# Side-chain changes in an antibody Fv against a Deinococcus cyclophilin-like protein

The target was a cyclophilin-like domain-containing protein from Deinococcus, possibly a single domain of it.

Target sequence: MRRAPYALAALLLGSVSATTAPTLTLAQQAQRAQVIVRATLGTPLQVTEEGVGYTVVPLKVTETLAGDAAQLPQNQGGPALYFLSGAEGLPTFQAGQDAMLLLYTGRLDSPLVGYNQGVYVQVNGQLTSGTLKTMDALRSAIVAARGQR

Starting Fv: VH: DVQLQESGPSLVKPSQTLSLTCSVTGDSIEFQAWSWIRKFPGNRLEYMGYVFNSGEARYNPSLKSRISITRDTSKNQYYLDLNSVTTEDTATYYCANGRLDYWGQGTLVTVSA VL: DIVLTQSPATLSVTPGNSVSLSCRASQSVGSRLHWYQQKSHESPRLLIKFASTLESGIPSRFSGSGSGTDFTLSINSVETEDFGMYFCQQDKRLLPTFGGGTKLEIK

Computed backbone of the complex, before any changes:
């Protein structure tokens, strides 16, 4: 529905602004990440800093696989994901989600390694993305990939 | 290993645009911010700005009306354009990743007639 | 924005002695304060990240401390290769800033 009127506008804009990030393997994501944590996602918040808008997702870290979660941006005294407001192609987040996160520490468009790739949500004991089925399998693959560093 | 290499002219005339290229190997520029920094003859470092994955950029307010940072992800390159230069823009220009832990070797740009 | 003030501007030291370099931020940066070394004709090199974490490959004679607004870089038993410029840098905000630098020179 929304695509019909904006498809014509997008063609007129020449699609010069859209650059598709290459798909990274899990091993590449794990090797690039500065912080790798499992966390329960909080309620996304809208925050403005010096005229720049962000969607902020607070994290309740349940496991740290690599790096130091204190080096992530902080919101309300804890680590959080900061996404630039209006950035396209990002995953949708909901409070209570249980996810493995492969992250950069910097303040960027997206902190996810691969822009939208470094997040693996578990529902009913199974991962909803990627080729691995369980959090345990994901953890083992991440550890193995980082040992090859 | 990430490697960055600046390229462009070493001499630019006043009132012209200084244009530099940073070529990045060993990492994709699509996923992080990528920066330009300059060092003046008196050893003062100035952070000039960066470009995001979206192609949007953030600039030092002192340069905002004169600076543009863009990128070409197909070439894995990003660029600095500094308009209306004066002799006060003479500096060594560095490209660096967003974390500022990988830097190019720097290129001296002299602005003179 | 966040101004970083480094002191002293110049520090003369005999190799083998220890030194401390100061960086003060105009606003709290938490632990997002990083230290760089720049020798003549070289690019800046990251030494200490997040106030106190030693970057891989950096000698253990370098250490960092502090949080909030007051930070210190310490060099235990300065070696001749350590002479050069030292800069602090913050990335609490989107636009990082650098301190004015401390020149470490032979006494």
């Amino acid at each position: 529905m929304r695509r019909a009127p904006y498809a014509l506008a997008a063609l007129l804009l020449g699609s010069v602004s859209a650059t598709t990030a290459p798909t990274l393997t899990l091993a590449q994501q794990a090797q690039r990440a500065q912080v790798i944590v499992r966390a329960t996602l909080g309620t996304p918040l809208q925050v403005t800093e010096e005229g720049v808008g962000y969607t902020v997702v607070p994290l309740k870290v349940t496991e740290t696989l690599a790096g130091d979660a204190a080096q992530l941006p902080q919101n309300q005294g804890g680590p959080a994901l900061y996404f630039l407001s209006g950035a396209e192609g990002l995953p949708t987040f909901q409070a209570g989600q249980d996810a493995m996160l492969l992250l950069y520490t910097g303040r960027l468009d997206s902190p996810l390694v691969g822009y939208n790739q470094g997040v693996y949500v578990q529902v009913n004991g199974q991962l909803t993305s990627g080729t691995l089925k369980t959090m345990d399998a994901l953890r083992s693959a991440i550890v193995a990939a980082r040992g090859q560093r | 290993d990430v490697q960055l290499q600046e390229s462009g002219p070493s001499l630019v005339k006043p009132s012209q645009t200084l244009s530099l290229t940073c070529s990045v190997t060993g990492d994709s520029i699509e996923f992080q911010a990528w920066s330009w920094i300059r060092k003046f003859p008196g050893n003062r470092l100035e952070y000039m700005g960066y470009v995001f994955n979206s192609g949007e950029a953030r600039y030092n307010p002192s340069l905002k009306s004169r600076i543009s940072i863009t990128r070409d992800t197909s070439k894995n390159q990003y660029y600095l354009d500094l308009n209306s230069v004066t002799t006060e823009d003479t500096a060594t220009y560095y490209c660096a990743n967003g974390r500022l832990d990988y830097w190019g070797q720097g290129t001296l740009v002299t602005v003179s007639a | 924005d966040i101004v970083l003030t480094q002191s002293p501007a110049t520090l003369s030291v005999t190799p083998g002695n220890s030194v401390s370099l100061s960086c003060r931020a105009s606003q709290s940066v938490g632990s997002r304060l990083h230290w760089y070394q720049q020798k003549s004709h070289e690019s800046p090199r990251l030494l200490i990240k997040f106030a106190s974490t030693l970057e891989s490959g950096i000698p253990s004679r370098f250490s960092g401390s502090g949080s909030g607004t007051d930070f210190t870089l310490s060099i235990n038993s300065v070696e001749t290769e350590d002479f050069g410029m030292y800069f602090c840098q913050q990335d609490k905000r989107l636009l990082p800033t650098f301190g004015g630098g401390t020149k470490l020179e032979i006494k």

All structures here were predicted, and every binding outcome was computed from them rather than measured. HC and LC denote the binder's heavy and light chains, and numbering runs sequentially along each chain.

In the starting model, CDR-H1 lay against target P22 and L24, with HC D27 forming a salt bridge to target R32. CDR-H2 met target L108, D109 and Y115, while CDR-H3 touched target Q34. CDR-L1 and CDR-L2 converged on target Q71, and CDR-L3 covered target E50, V52, Y54 and R107. This Fv was the first working design.

## Round 1: LC L94W

LC L94, in CDR-L3, rested against target V52, Y54 and R107. With tryptophan there, predicted affinity was far lower. The variant could not be placed reliably on the target, possibly because the indole was too large for the space leucine had filled.

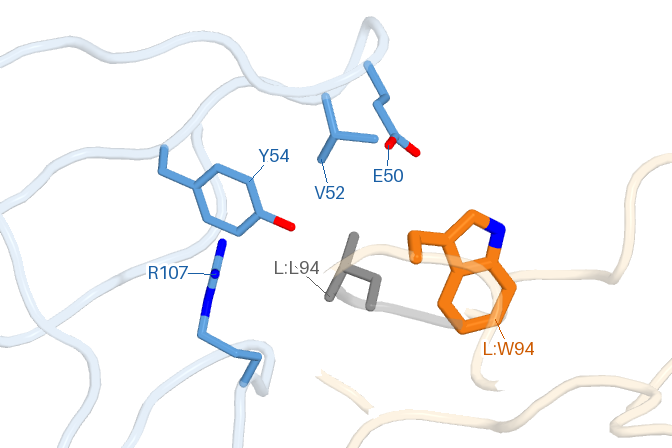
LC L94W laid onto the earlier pose, with the old side chain gray, the new one orange, and target E50, V52, Y54 and R107 blue. In every panel, a dashed line is a polar contact in that particular model; the description keeps to bonds found in a majority of the models.

## Round 2: LC R32Y

In CDR-L1, LC R32 hydrogen-bonded to the backbone of target Q71 and T105. The tyrosine variant scored far below the working design and had no dependable pose. Arginine can donate hydrogen bonds to several carbonyls at once, which a single hydroxyl on a rigid ring probably could not match.

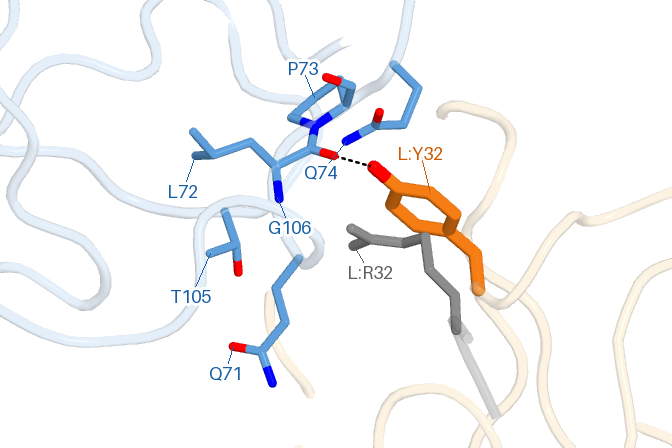
LC R32Y near target Q71, Q74 and T105.

## Round 3: LC R32D

Aspartate next replaced the arginine bridging target Q71 and T105. The modelled interaction got much weaker, and no trustworthy pose emerged. A short, negative side chain with no donor group seemed a poor partner for backbone carbonyls.

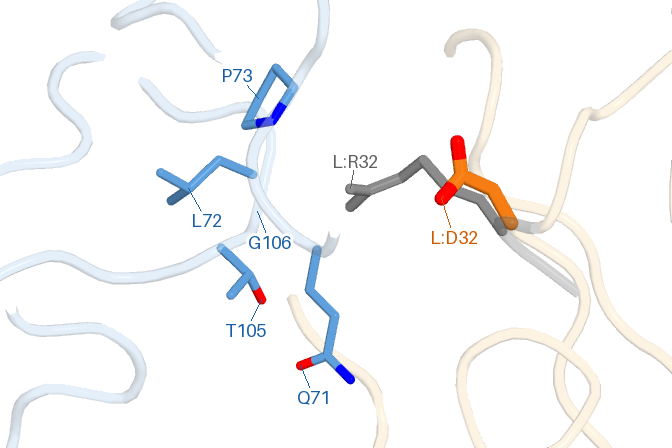
LC R32D laid onto the earlier pose, beside target Q71, P73 and T105.

## Round 4: LC R32M

The same arginine, with its bonds to the target Q71 and T105 backbone, became methionine. This variant was predicted to bind far more weakly, and its placement was uncertain. Methionine is long and flexible, so reach alone apparently did not suffice without arginine's donors or charge.

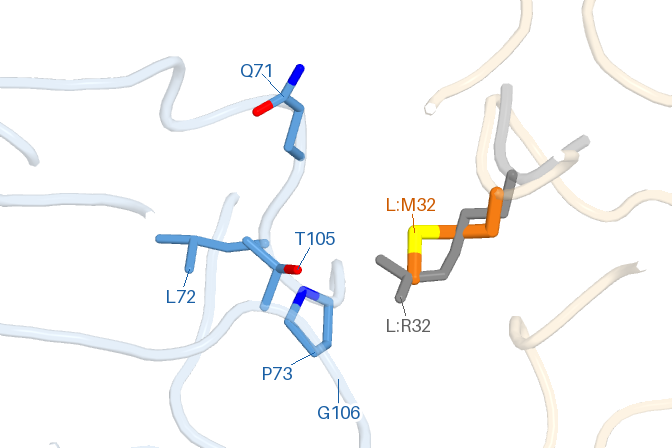
LC R32M with target Q71, T105 and G106.

## Round 5: LC L94Y

Tyrosine took the place of LC L94 against target V52, Y54 and R107. It scored far below leucine, without a reliable pose. Together with the tryptophan result, this suggested that the patch had little room for a large aromatic ring.

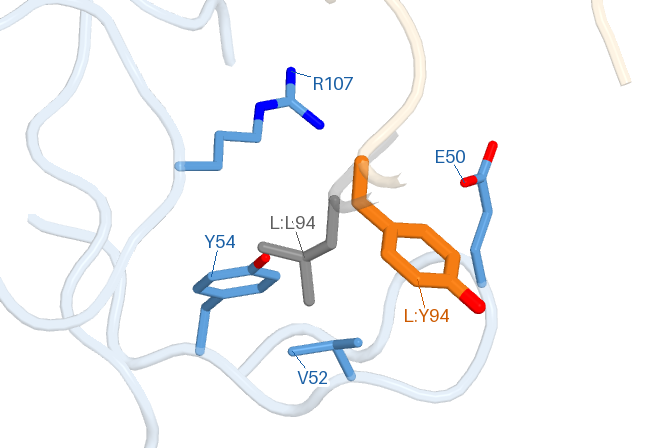
LC L94Y among target E50, V52, Y54 and R107.

## Round 6: HC S54E + LC R93W + LC L94I

HC S54 in CDR-H2 hydrogen-bonded to target D109. In CDR-L3, LC R93 formed a salt bridge with target E50, and LC L94 touched target V52, Y54 and R107. Changing all three left predicted affinity much lower.

No credible pose was available to inspect. A carboxylate beside target D109, the removal of a salt bridge and isoleucine's different branching were all plausible costs, but their effects could not be separated. The starting Fv remained the working design.

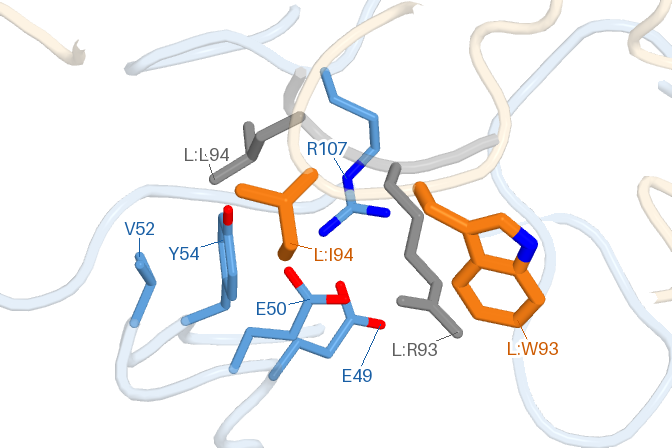
LC R93W + LC L94I laid onto the earlier pose, near target E49, E50, V52, Y54 and R107.

## Round 7: HC N53Y

HC N53, in CDR-H2, touched target Y115. The tyrosine variant scored far above the working design and replaced it.

In a shifted pose, HC Y53 lay against target Y104, D109 and Y115 and hydrogen-bonded to the backbone of target L112. A ring carrying a polar group probably suited this loop, which offered both aromatic surface and backbone partners.

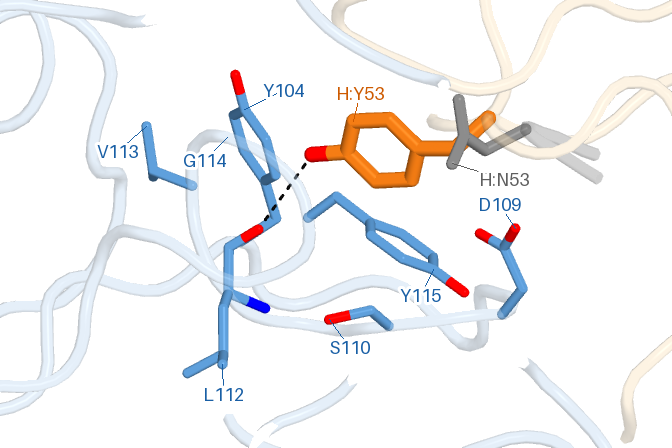
HC N53Y with target Y104, D109, L112 and Y115.

## Round 8: HC E30L + HC Y53H + LC F50Q

HC E30 in CDR-H1 touched target P22, HC Y53 engaged target Y104, D109, L112 and Y115, and LC F50 in CDR-L2 leaned on target Q71. The combination was predicted to bind more tightly, and all three changes were carried forward.

The pose moved again. LC Q50 stayed against target Q71 and added a hydrogen bond to its backbone. HC H53 kept only target Y115, and HC L30 had no consistent partner. Elsewhere, HC Y50 reached target L108 and HC R99 reached target Y104, while HC S54 lost its bonds to target D109 and HC F31 left target R32. The new hydrogen bond may have helped, but this round alone could not assign credit.

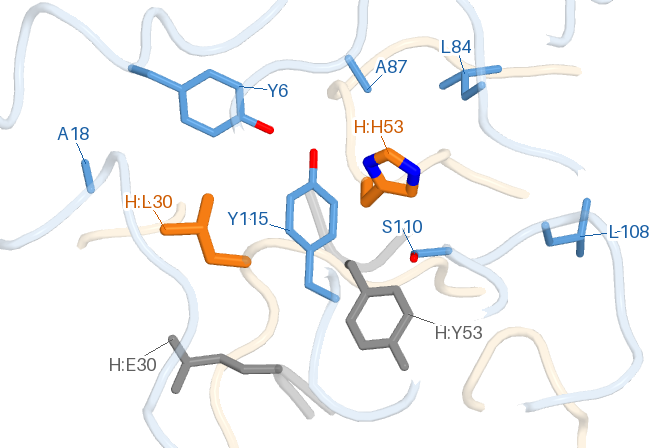
HC E30L + HC Y53H, with target residues including A18, L84, L108 and Y115.

## Round 9: LC Q50F

LC Q50, which touched target Q71 and bonded to its backbone, was returned to phenylalanine. The modelled interaction became far weaker, so glutamine stayed.

The ring contacted target Q71 and T105 but could not form the hydrogen bond. As the pose shifted, HC Y50 lost target L108, although the heavy chain regained contacts with target P22, R32 and D109. This single reversal showed that the predictions favored glutamine in this background, probably for its polar amide.

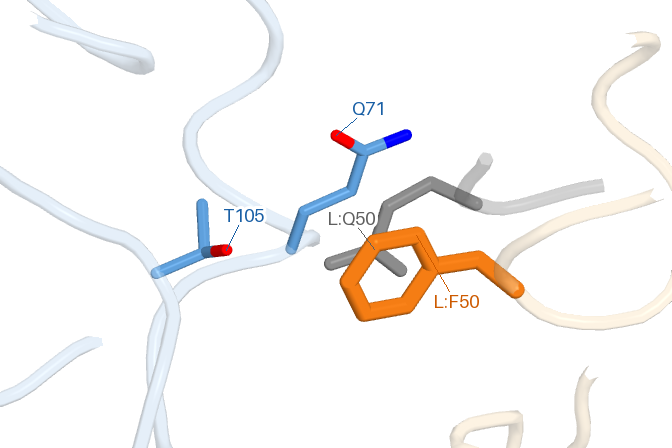
LC Q50F beside target Q71 and T105.

## Round 10: HC F31M

In the working design, HC F31 of CDR-H1 lay against target T19, T20, A21 and Y115. Predicted affinity was higher with methionine, and the change was kept.

The Fv shifted, with HC M31 settling among target A21, P22, L24 and G114. A flexible hydrophobic chain may have followed this largely nonpolar surface better than a flat ring.

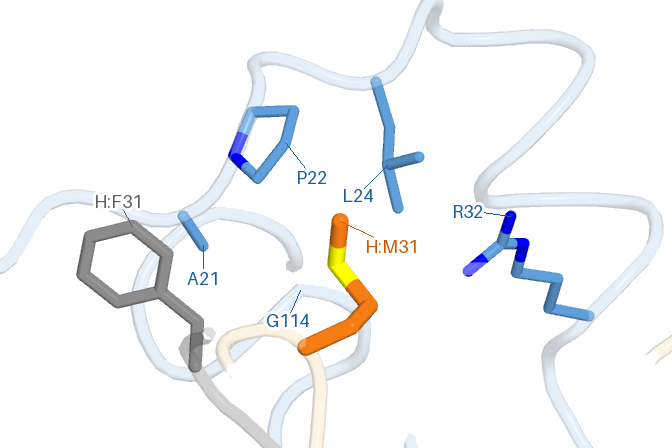
HC F31M, with the old binder laid onto the new pose, near target A21, P22, L24 and G114.

## Round 11: LC T53V

LC T53, in CDR-L2, hydrogen-bonded to target Q71. Valine, similar in shape but lacking the hydroxyl, left predicted affinity about unchanged. It only grazed target Q71, suggesting that the bond had contributed little overall. The working design retained threonine.

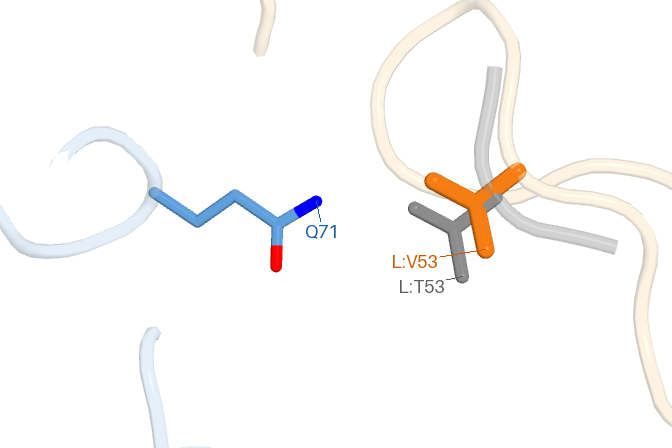
LC T53V next to target Q71.

## Round 12: HC G55Y

HC G55, in CDR-H2, had no lasting contact with the target. The tyrosine variant was predicted to bind much more weakly and was set aside.

Tyrosine found no stable partner either, so local contacts did not explain the result. The pose changed, breaking the salt bridge from HC D27 to target R32 and moving HC M31 from target P22 and L24 to Y115. New contacts with target L108 and Q71 did not compensate. Glycine may have allowed a loop shape or close approach that tyrosine prevented.

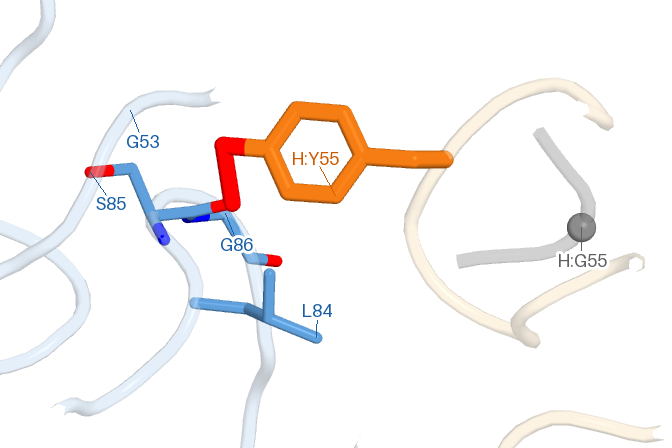
HC G55Y, with the old binder laid onto the new pose, near target G53, L84, S85 and G86.

## Round 13: HC D27Y

Tyrosine replaced HC D27, the CDR-H1 salt-bridge partner of target R32. The variant scored far below the working design, which stayed as it was.

The ring lay on target A21 and P22 in an altered pose. HC S28 and M31 both lost target P22, and HC L30 lost target T19, despite gains around target L108, D109 and Y115. The charge pair had likely helped hold CDR-H1 in position.

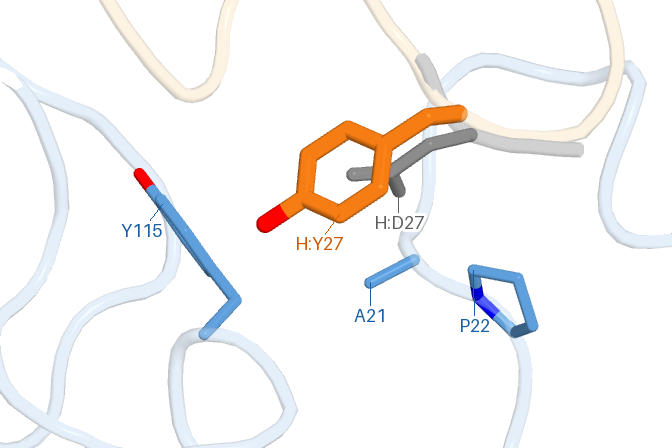
HC D27Y, with the old binder laid onto the new pose, beside target A21, P22 and Y115.

## Round 14: HC S28T

HC S28, in CDR-H1, sat against target P22. With threonine's extra methyl group, the modelled interaction got far weaker, and serine was retained.

HC T28 made no persistent contact. In the shifted pose, HC D27 lost its salt bridge, HC L30 left target T19 and HC M31 left target P22, while new contacts formed at target E50 and V52. The branch may have crowded a close fit or changed the loop's preferred shape.

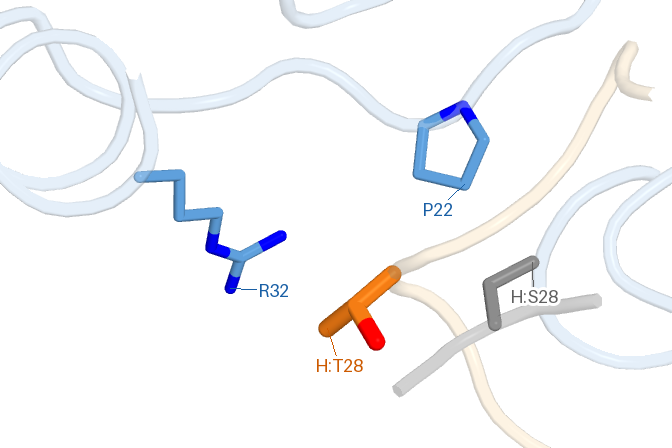
HC S28T with target P22 and R32.

## The final design and what the target wants

The best design came from round 10 and carried HC E30L + HC F31M + HC N53H + LC F50Q. Its predicted affinity was far higher than that of the start, and its interface was modelled with confidence.

Final Fv: VH: DVQLQESGPSLVKPSQTLSLTCSVTGDSILMQAWSWIRKFPGNRLEYMGYVFHSGEARYNPSLKSRISITRDTSKNQYYLDLNSVTTEDTATYYCANGRLDYWGQGTLVTVSA VL: DIVLTQSPATLSVTPGNSVSLSCRASQSVGSRLHWYQQKSHESPRLLIKQASTLESGIPSRFSGSGSGTDFTLSINSVETEDFGMYFCQQDKRLLPTFGGGTKLEIK

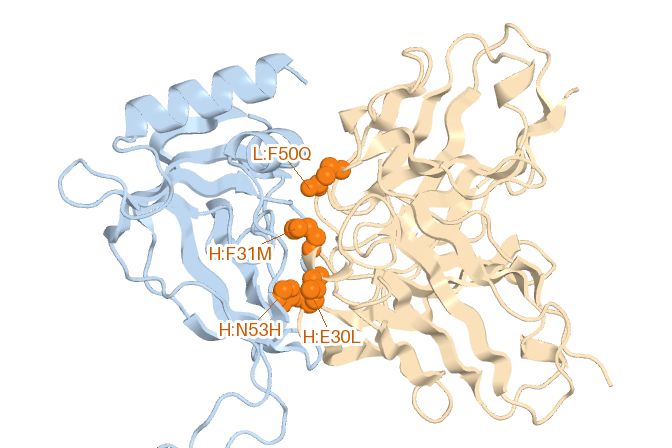
The final complex, with the target pale blue, the binder pale orange and the side chains that differ from the start as orange spheres.

On the light chain, the predictions favored hydrogen-bond donors facing target Q71 and T105: arginine at LC 32 and glutamine at LC 50. The hydroxyl of LC T53 appeared dispensable. Leucine suited LC 94, which ended against target V52 and L108. LC R93 kept its salt bridge to target E50, though it was never changed alone.

On the heavy chain, they favored aspartate at HC 27 for target R32, a small serine at HC 28 for target P22, and flexible methionine at HC 31 for target A21, P22 and L24. A polar ring suited HC 53. Tyrosine gave a large predicted gain by itself, while histidine, introduced only alongside other changes, ended against target Y115 with hydrogen bonds to target T19 and D109. Aromatic HC Y50 and F52 covered target L108 but were not varied.

The predictions argued against large aromatics at LC 32, LC 50, LC 94, HC 27 and HC 55, acidic or nonpolar replacements for LC R32, and even a small branch at HC 28. Changes that pulled CDR-H1 away from its contacts with target P22 and R32 lowered predicted affinity sharply, despite contacts gained elsewhere.